# Charged and hydrophobic contacts in a minibinder interface

How can one small protein suit a surface that is both charged and oily? The site considered here, on a DUF4166 domain-containing protein from unclassified Candidatus Rokubacteria, sets arginines beside exposed phenylalanines. Covering either kind of side chain displaces water, and whatever takes its place must fit in both shape and chemistry.

Target sequence: MLSVIGGWHALARRFRSDDDIDGERFRFRSAGIGWGPFPVNYGNVIFATVGRRGLALSVFLPFRFMHPPLVIPWPAVERCEAVRVFWRRQVAVYVTGFRPRRLLFGGALGRAILATWTEARGRA

Starting binder, 69 residues: DPEEKAMNDEEIGAERVLVGFNAMLAALREALRKHPGKYGRLLRFMIRVIEASKPVLLKILAEIRKENQ

The predicted pose of the binder on its target:
């Protein structure tokens, strides 16, 4: 329990940002942060923007006070890869200095993250 | 199903949050009714916050449904 909340706060120490970034917007999505047995510990409360600069993440009210908004620049993402957790297809996002923890995203959000990160890495 | 627009993730997600808000309100109201003096201020605060969040959620859900037409 504390490791899940601590995961977001660990990212916030480095990546807390209220900046709006340009990109594809996703509302009311799920994410997994940490290493629990399930791919989701933020069920349907995630708002995300996937853009050229990076990945912006926030949570819906009323949980926003406990979860500062984040902007994770692509250079801080060491690896993105498609993985399978139980029956769910996810995209695992590995942030520098956050290991062994990872972020897990499914569906269109996961696909957008993988594609955009891959494009950004190829350009570098 | 990747091509099925009718199963829009954000509409389903918003609906699940609404169900969760309603369930949390019911539980908090019941707890407050049974234990009005114990943690009563915290319970009332949590109810107020969720009640204030519901109109915002409903407005966004309506917008998503309109977008999916």
């Amino acid at each position: 329990m504390l490791s899940v909340i601590g995961g977001w706060h660990a990212l916030a120490r480095r990546f807390r940002s209220d900046d709006d970034i340009d990109g594809e917007r996703f509302r009311f999505r799920s994410a997994g942060i940490g290493w629990g047995p399930f791919p989701v510990n933020y069920g349907n409360v995630i708002f995300a923007t996937v853009g050229r600069r990076g990945l912006a993440l926030s949570v819906f009210l009323p949980f926003r006070f406990m979860h500062p908004p984040l902007v994770i620049p692509w250079p801080a993402v060491e690896r993105c890869e498609a993985v399978r957790v139980f029956w769910r297809r996810q995209v695992a996002v590995y942030v520098t200095g956050f290991r062994p923890r990872r972020l897990l995203f499914g569906g269109a959000l996961g696909r957008a993250i993988l594609a955009t990160w891959t494009e950004a890495r190829g350009r570098a | 199903d990747p091509e099925e627009k009718a199963m829009n993730d954000e509409e389903i997600g918003a609906e699940r949050v609404l169900v969760g808000f309603n369930a949390m309100l019911a539980a908090l109201r019941e707890a407050l009714r049974k234990h009005p003096g114990k943690y009563g201020r915290l319970l009332r605060f949590m109810i107020r916050v969720i009640e204030a969040s519901k109109p915002v959620l409903l407005k966004i859900l309506a917008e998503i449904r309109k977008e999916n037409q």

Every structure here, and every gain, loss or tie, is an estimate from computation rather than a measurement. Each trial swaps binder residues in the working design, the best so far, and is judged against it.

## The arginine loop and the hydrophobic patch

Trial 1 is I64Q, in binder helix 3, where isoleucine rests against target R27 and F28. Predicted affinity decreases. Glutamine only grazes R27, and the salt bridges from binder D9 to target R29 and binder E67 to target R27 disappear. A polar amide probably makes a poorer cover for the phenyl ring and the arginine's hydrocarbon stem.

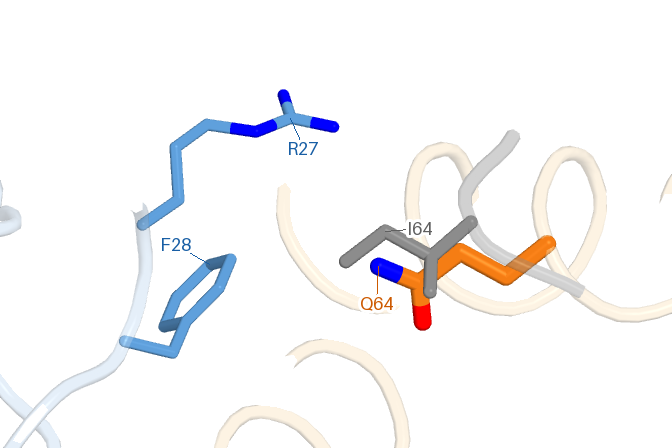
I64Q beside target R27 and F28, with the old side chain gray, the new one orange and target residues blue. Each close-up shows one of several predicted models, with close polar atoms joined by dashes; only those that persist from model to model count as bonds in the text.

Trial 2 makes two swaps in helix 3, S53L/I60V. The serine touches target L61 and the isoleucine target F28. The modelled interface deteriorates sharply, and no reliable binding arrangement emerges. Leucine may fit badly, or valine may cover too little of F28, but the pair cannot be separated.

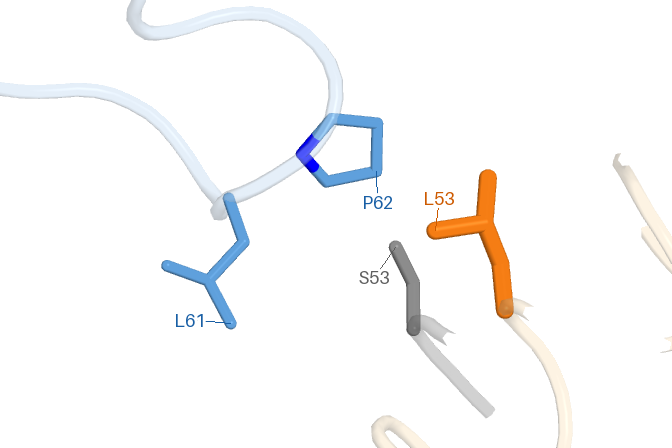
S53L with target L61 and P62.

Trial 3, E10R, reverses a charge in helix 2, where glutamate forms salt bridges with target R27 and R29. Predicted binding is far weaker, and the binder cannot be placed with any certainty. The likely cause is repulsion between the new arginine and the target's own.

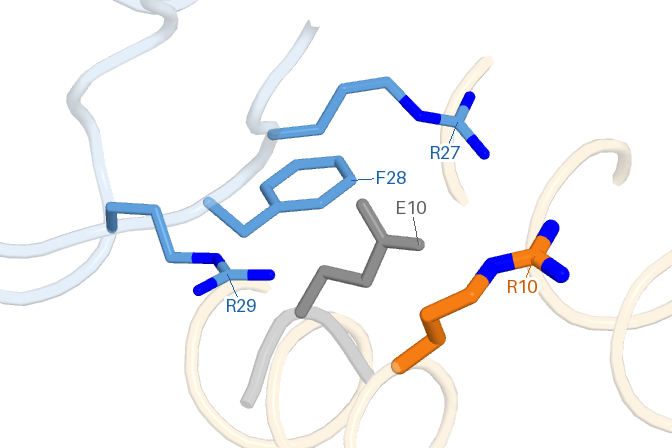
E10R near target R27, F28 and R29.

In trial 4, V56Y enlarges a helix 3 residue that leans on target F60. Predicted affinity is essentially unchanged, so the starting design stays. Tyrosine still meets F60, and binder M46 and V49 reach target F63, while binder D9 loses its salt bridge. This position seems to have room for a ring without profiting from it.

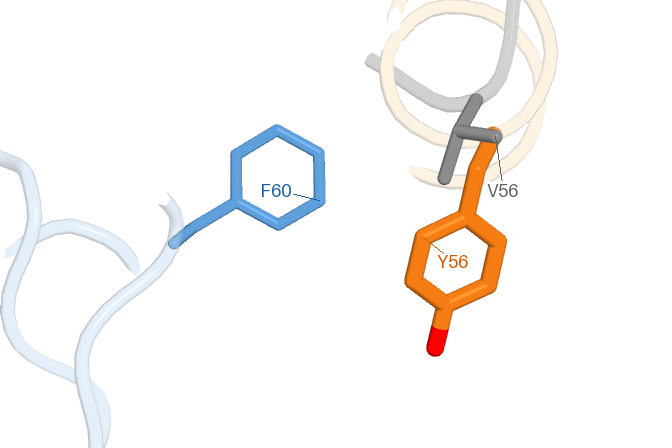
V56Y against target F60.

## Helix 1 and the middle of the interface

Trial 5 is N8D, at a helix 1 asparagine with no lasting target contact. The modelled interface improves, and the swap enters the working design.

Aspartate forms salt bridges with target R29 and R111, lies against G107 and A108, and hydrogen-bonds to the A108 backbone, while its own backbone bonds to R29. Binder E4 now pairs with target R111 and binder M7 touches target G106, although D9 gives up its bridge. Since asparagine and aspartate are nearly the same size, the added charge is probably what anchors helix 1.

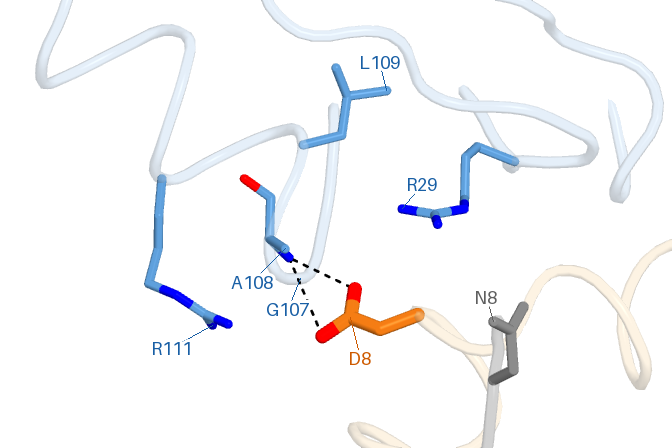
N8D, with the old binder laid onto the new pose, among target R29, G107, A108, L109 and R111.

Trial 6 tests R16Q in helix 2, where the binder's arginine lies against target N44. Predicted affinity decreases steeply, leaving no trustworthy model of the complex. That modest contact does not explain so large a loss.

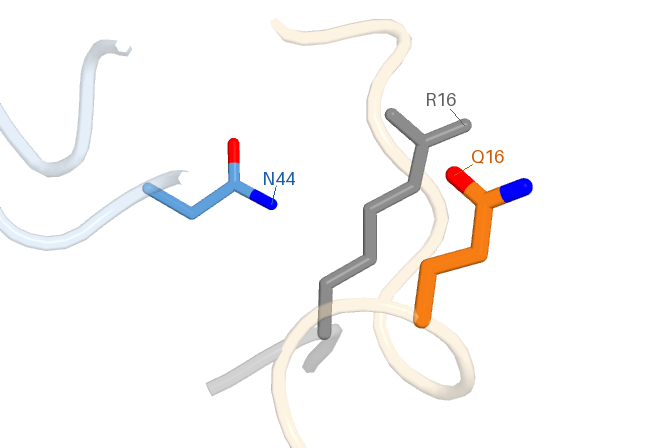
R16Q next to target N44.

Trial 7 introduces S53M, at a serine that now touches target P62. Predicted binding is stronger, and methionine is carried forward. It spans target F60, L61 and P62. Elsewhere, binder E10 gains a hydrogen bond to the target R27 backbone, and binder I60 loses contact with target F60. A flexible, unbranched chain may follow this surface better than leucine, though the loss in trial 2 could equally belong to I60V.

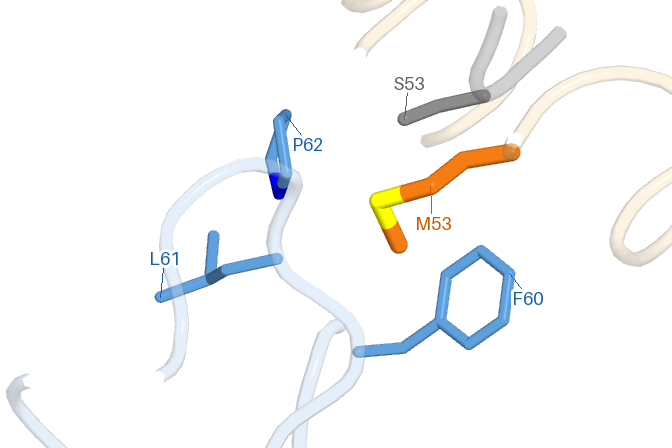
S53M beside target F60, L61 and P62.

Trial 8 combines M7E/L57N. The methionine, in helix 1, touches target G106, and the leucine, in helix 3, covers target F28 and F60. The modelled interface improves, so both swaps join the working design.

E7 stays against G106, hydrogen-bonds to its backbone and forms a salt bridge with target R88. N57 keeps only the F60 contact, while binder V17 reaches target F60 and binder I60 reaches target F47. The new salt bridge is a plausible source of the gain, but neither swap is tested alone.

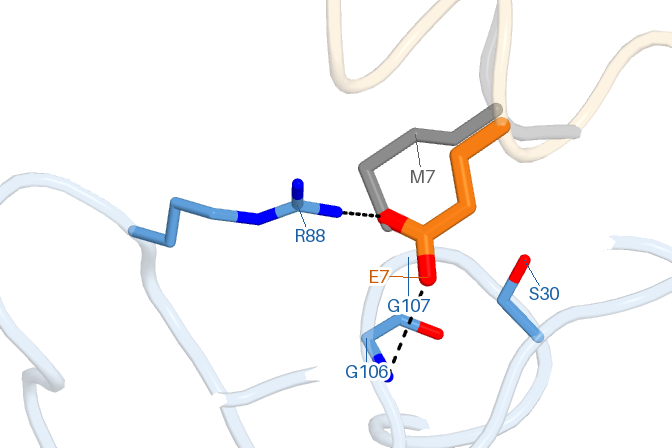
M7E with target S30, R88, G106 and G107.

## The acidic face and the surroundings of target F28

Trial 9 is E10W/I50A. The glutamate engages target R27 and R29, and the isoleucine, in helix 3, sits against target P62. Predicted binding becomes much weaker, with no dependable placement of the binder. Tryptophan cannot make the salt bridges and alanine offers less hydrophobic surface, so either or both may be responsible.

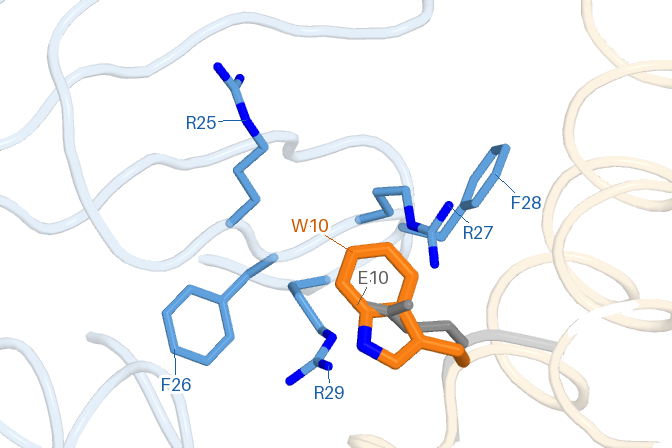
E10W, with the variant laid onto the earlier design's pose, near target R25, F26, R27, F28 and R29.

Trial 10, E4D, shortens a helix 1 acid that bridges to target R89 and R111. The modelled interface holds about level, and E4 is retained. Aspartate keeps R111 and touches target G107, but no longer pairs with R89. Exact reach appears to matter little here.

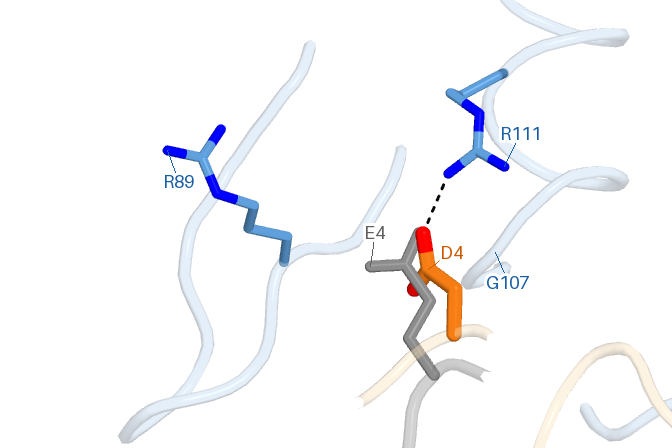
E4D among target R89, G107 and R111.

Trial 11 puts A14Y into helix 2, where alanine sits against target F28. There is a large decrease in predicted affinity, and the binder's position becomes uncertain. The helix probably passes too close to the target to admit a tyrosine ring.

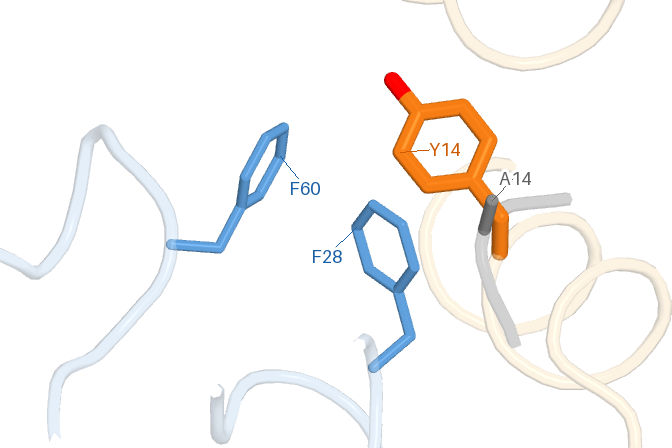
A14Y beside target F28 and F60.

Trial 12, D8E, lengthens the binder aspartate that links target R29, R111 and the A108 backbone. The modelled interface deteriorates. Glutamate retains only R111 and G107. Binder E7 picks up hydrogen bonds to target R29 and S30, but binder E4 loses R111. With the charge unchanged, the extra methylene probably carries the carboxylate beyond the spot where it can meet all its partners.

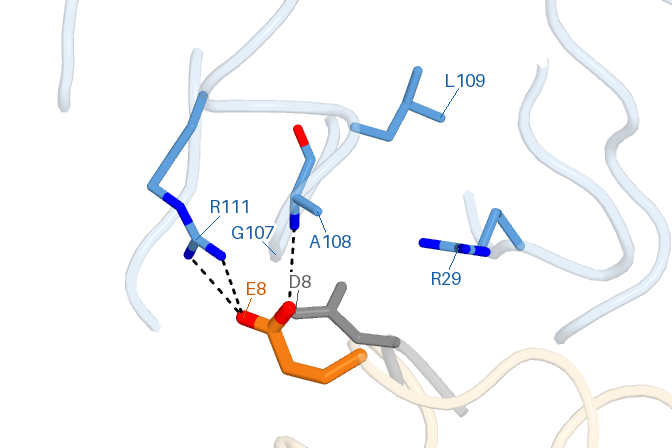
D8E among target R29, G107, A108, L109 and R111.

## Contacts along the three helices

Trial 13 pairs V17I/I64Q. The valine, in helix 2, touches target F28, N44 and F60, and the isoleucine touches target R27 and F28. Predicted binding is far weaker, and no convincing complex forms in the model. I64Q was already unfavorable alone in the starting design. Crowding by I17 may add to the cost, but this is not isolated.

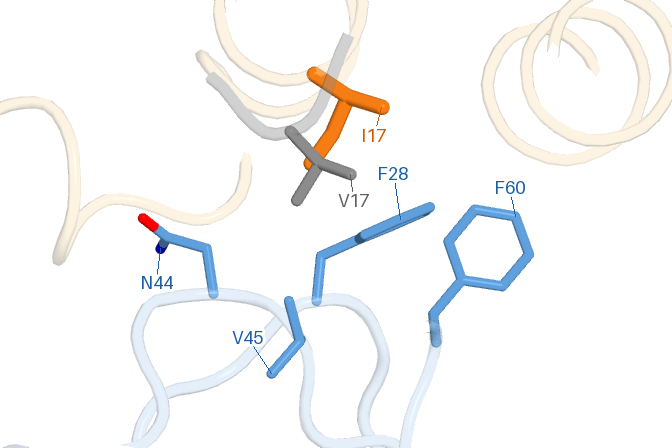
V17I, with the variant laid onto the earlier design's pose, near target F28, N44, V45 and F60.

Trial 14 makes E3D/N57I. The glutamate, in helix 1, bridges to target R88, and the asparagine touches target F60. Predicted affinity decreases greatly. D3 merely brushes target W87, and binder E7 also loses R88. I57 touches target F60 and P62, while binder V49 loses P62. Releasing R88 may be the main cost, though the branched isoleucine could also disturb the fit.

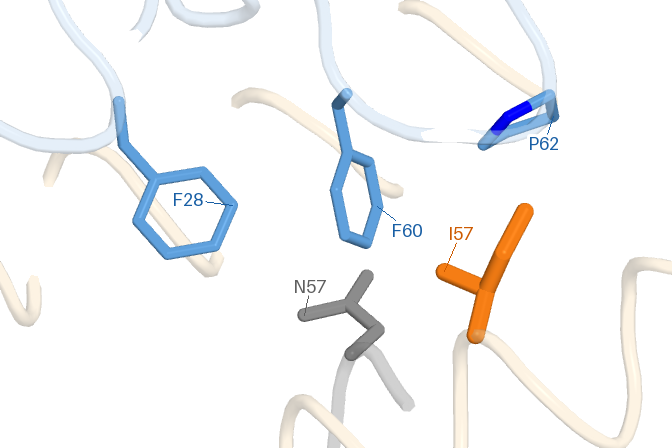
N57I with target F28, F60 and P62.

Trial 15 is I60E, at a binder isoleucine nestled against target F28 and F47. The modelled interface deteriorates severely, to the point that no binding arrangement is credible. Stripping water from a carboxylate to set it against phenyl rings is probably too costly, even on an arginine-rich target.

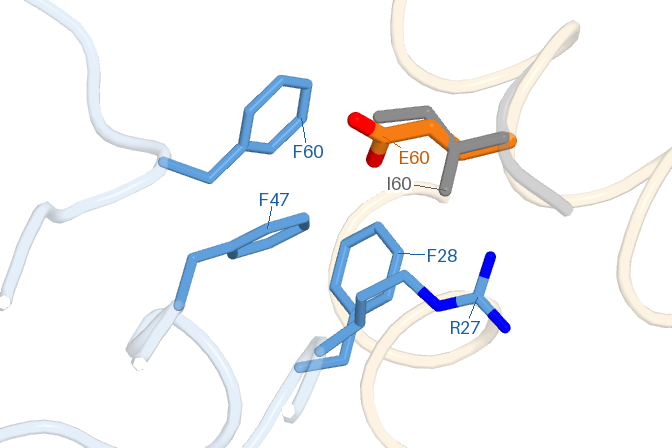
I60E, with the variant laid onto the earlier design's pose, near target R27, F28, F47 and F60.

Trial 16, E10D, shortens the binder glutamate that pairs with target R27 and R29 and bonds to the R27 backbone. Predicted binding is weaker. Aspartate keeps these polar interactions but lies less closely against R29. Farther away, binder M46 loses target F63 and binder I50 loses target P62. The shorter acid may have to shift the binder to reach its partners.

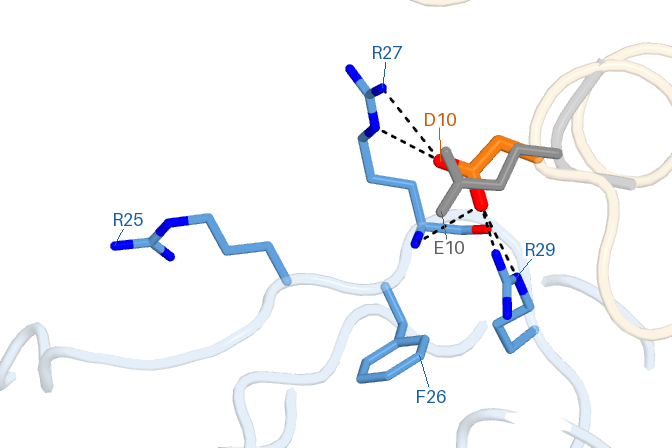
E10D beside target R25, F26, R27 and R29.

## What this target wants from a binder

The best design is the one from trial 8, carrying M7E/N8D/S53M/L57N. Its interface is modelled with confidence, and its predicted binding is far stronger than that of the start.

Final binder: DPEEKAEDDEEIGAERVLVGFNAMLAALREALRKHPGKYGRLLRFMIRVIEAMKPVNLKILAEIRKENQ

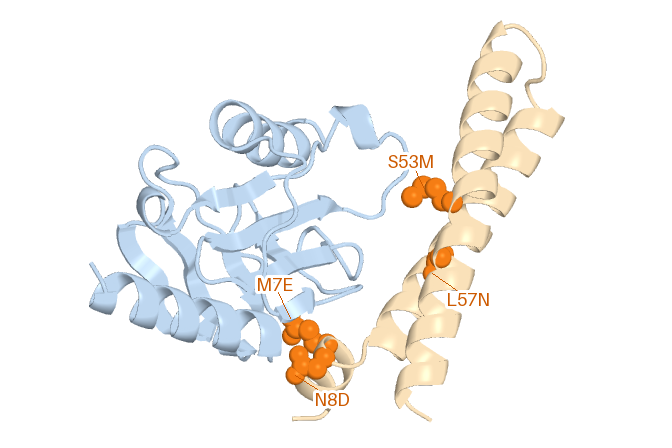
The whole final complex, with the target pale blue, the binder pale orange and side chains that differ from the start as orange spheres.

The predictions favor acids facing the target's arginines, with length matched to position. Binder position 8 prefers aspartate, between target R29 and R111, while position 10 prefers glutamate, facing R27 and R29. Position 4 accepts either. Binder E3 and E7 both pair with target R88, though their individual contributions are unresolved.

Over the hydrophobic patch, the predictions favor methionine at binder position 53, across target F60, L61 and P62, and isoleucines at 60 and 64, against target F28. Binder A14 is best left small and R16 retained. V17, F21 and I50 also line the patch, and position 56 takes valine or tyrosine. N57 is accommodated, but has no demonstrated benefit of its own.

The changes to avoid, by these predictions, are a positive charge at binder position 10, bulk at 14, and polar or charged replacements for the isoleucines covering target F28.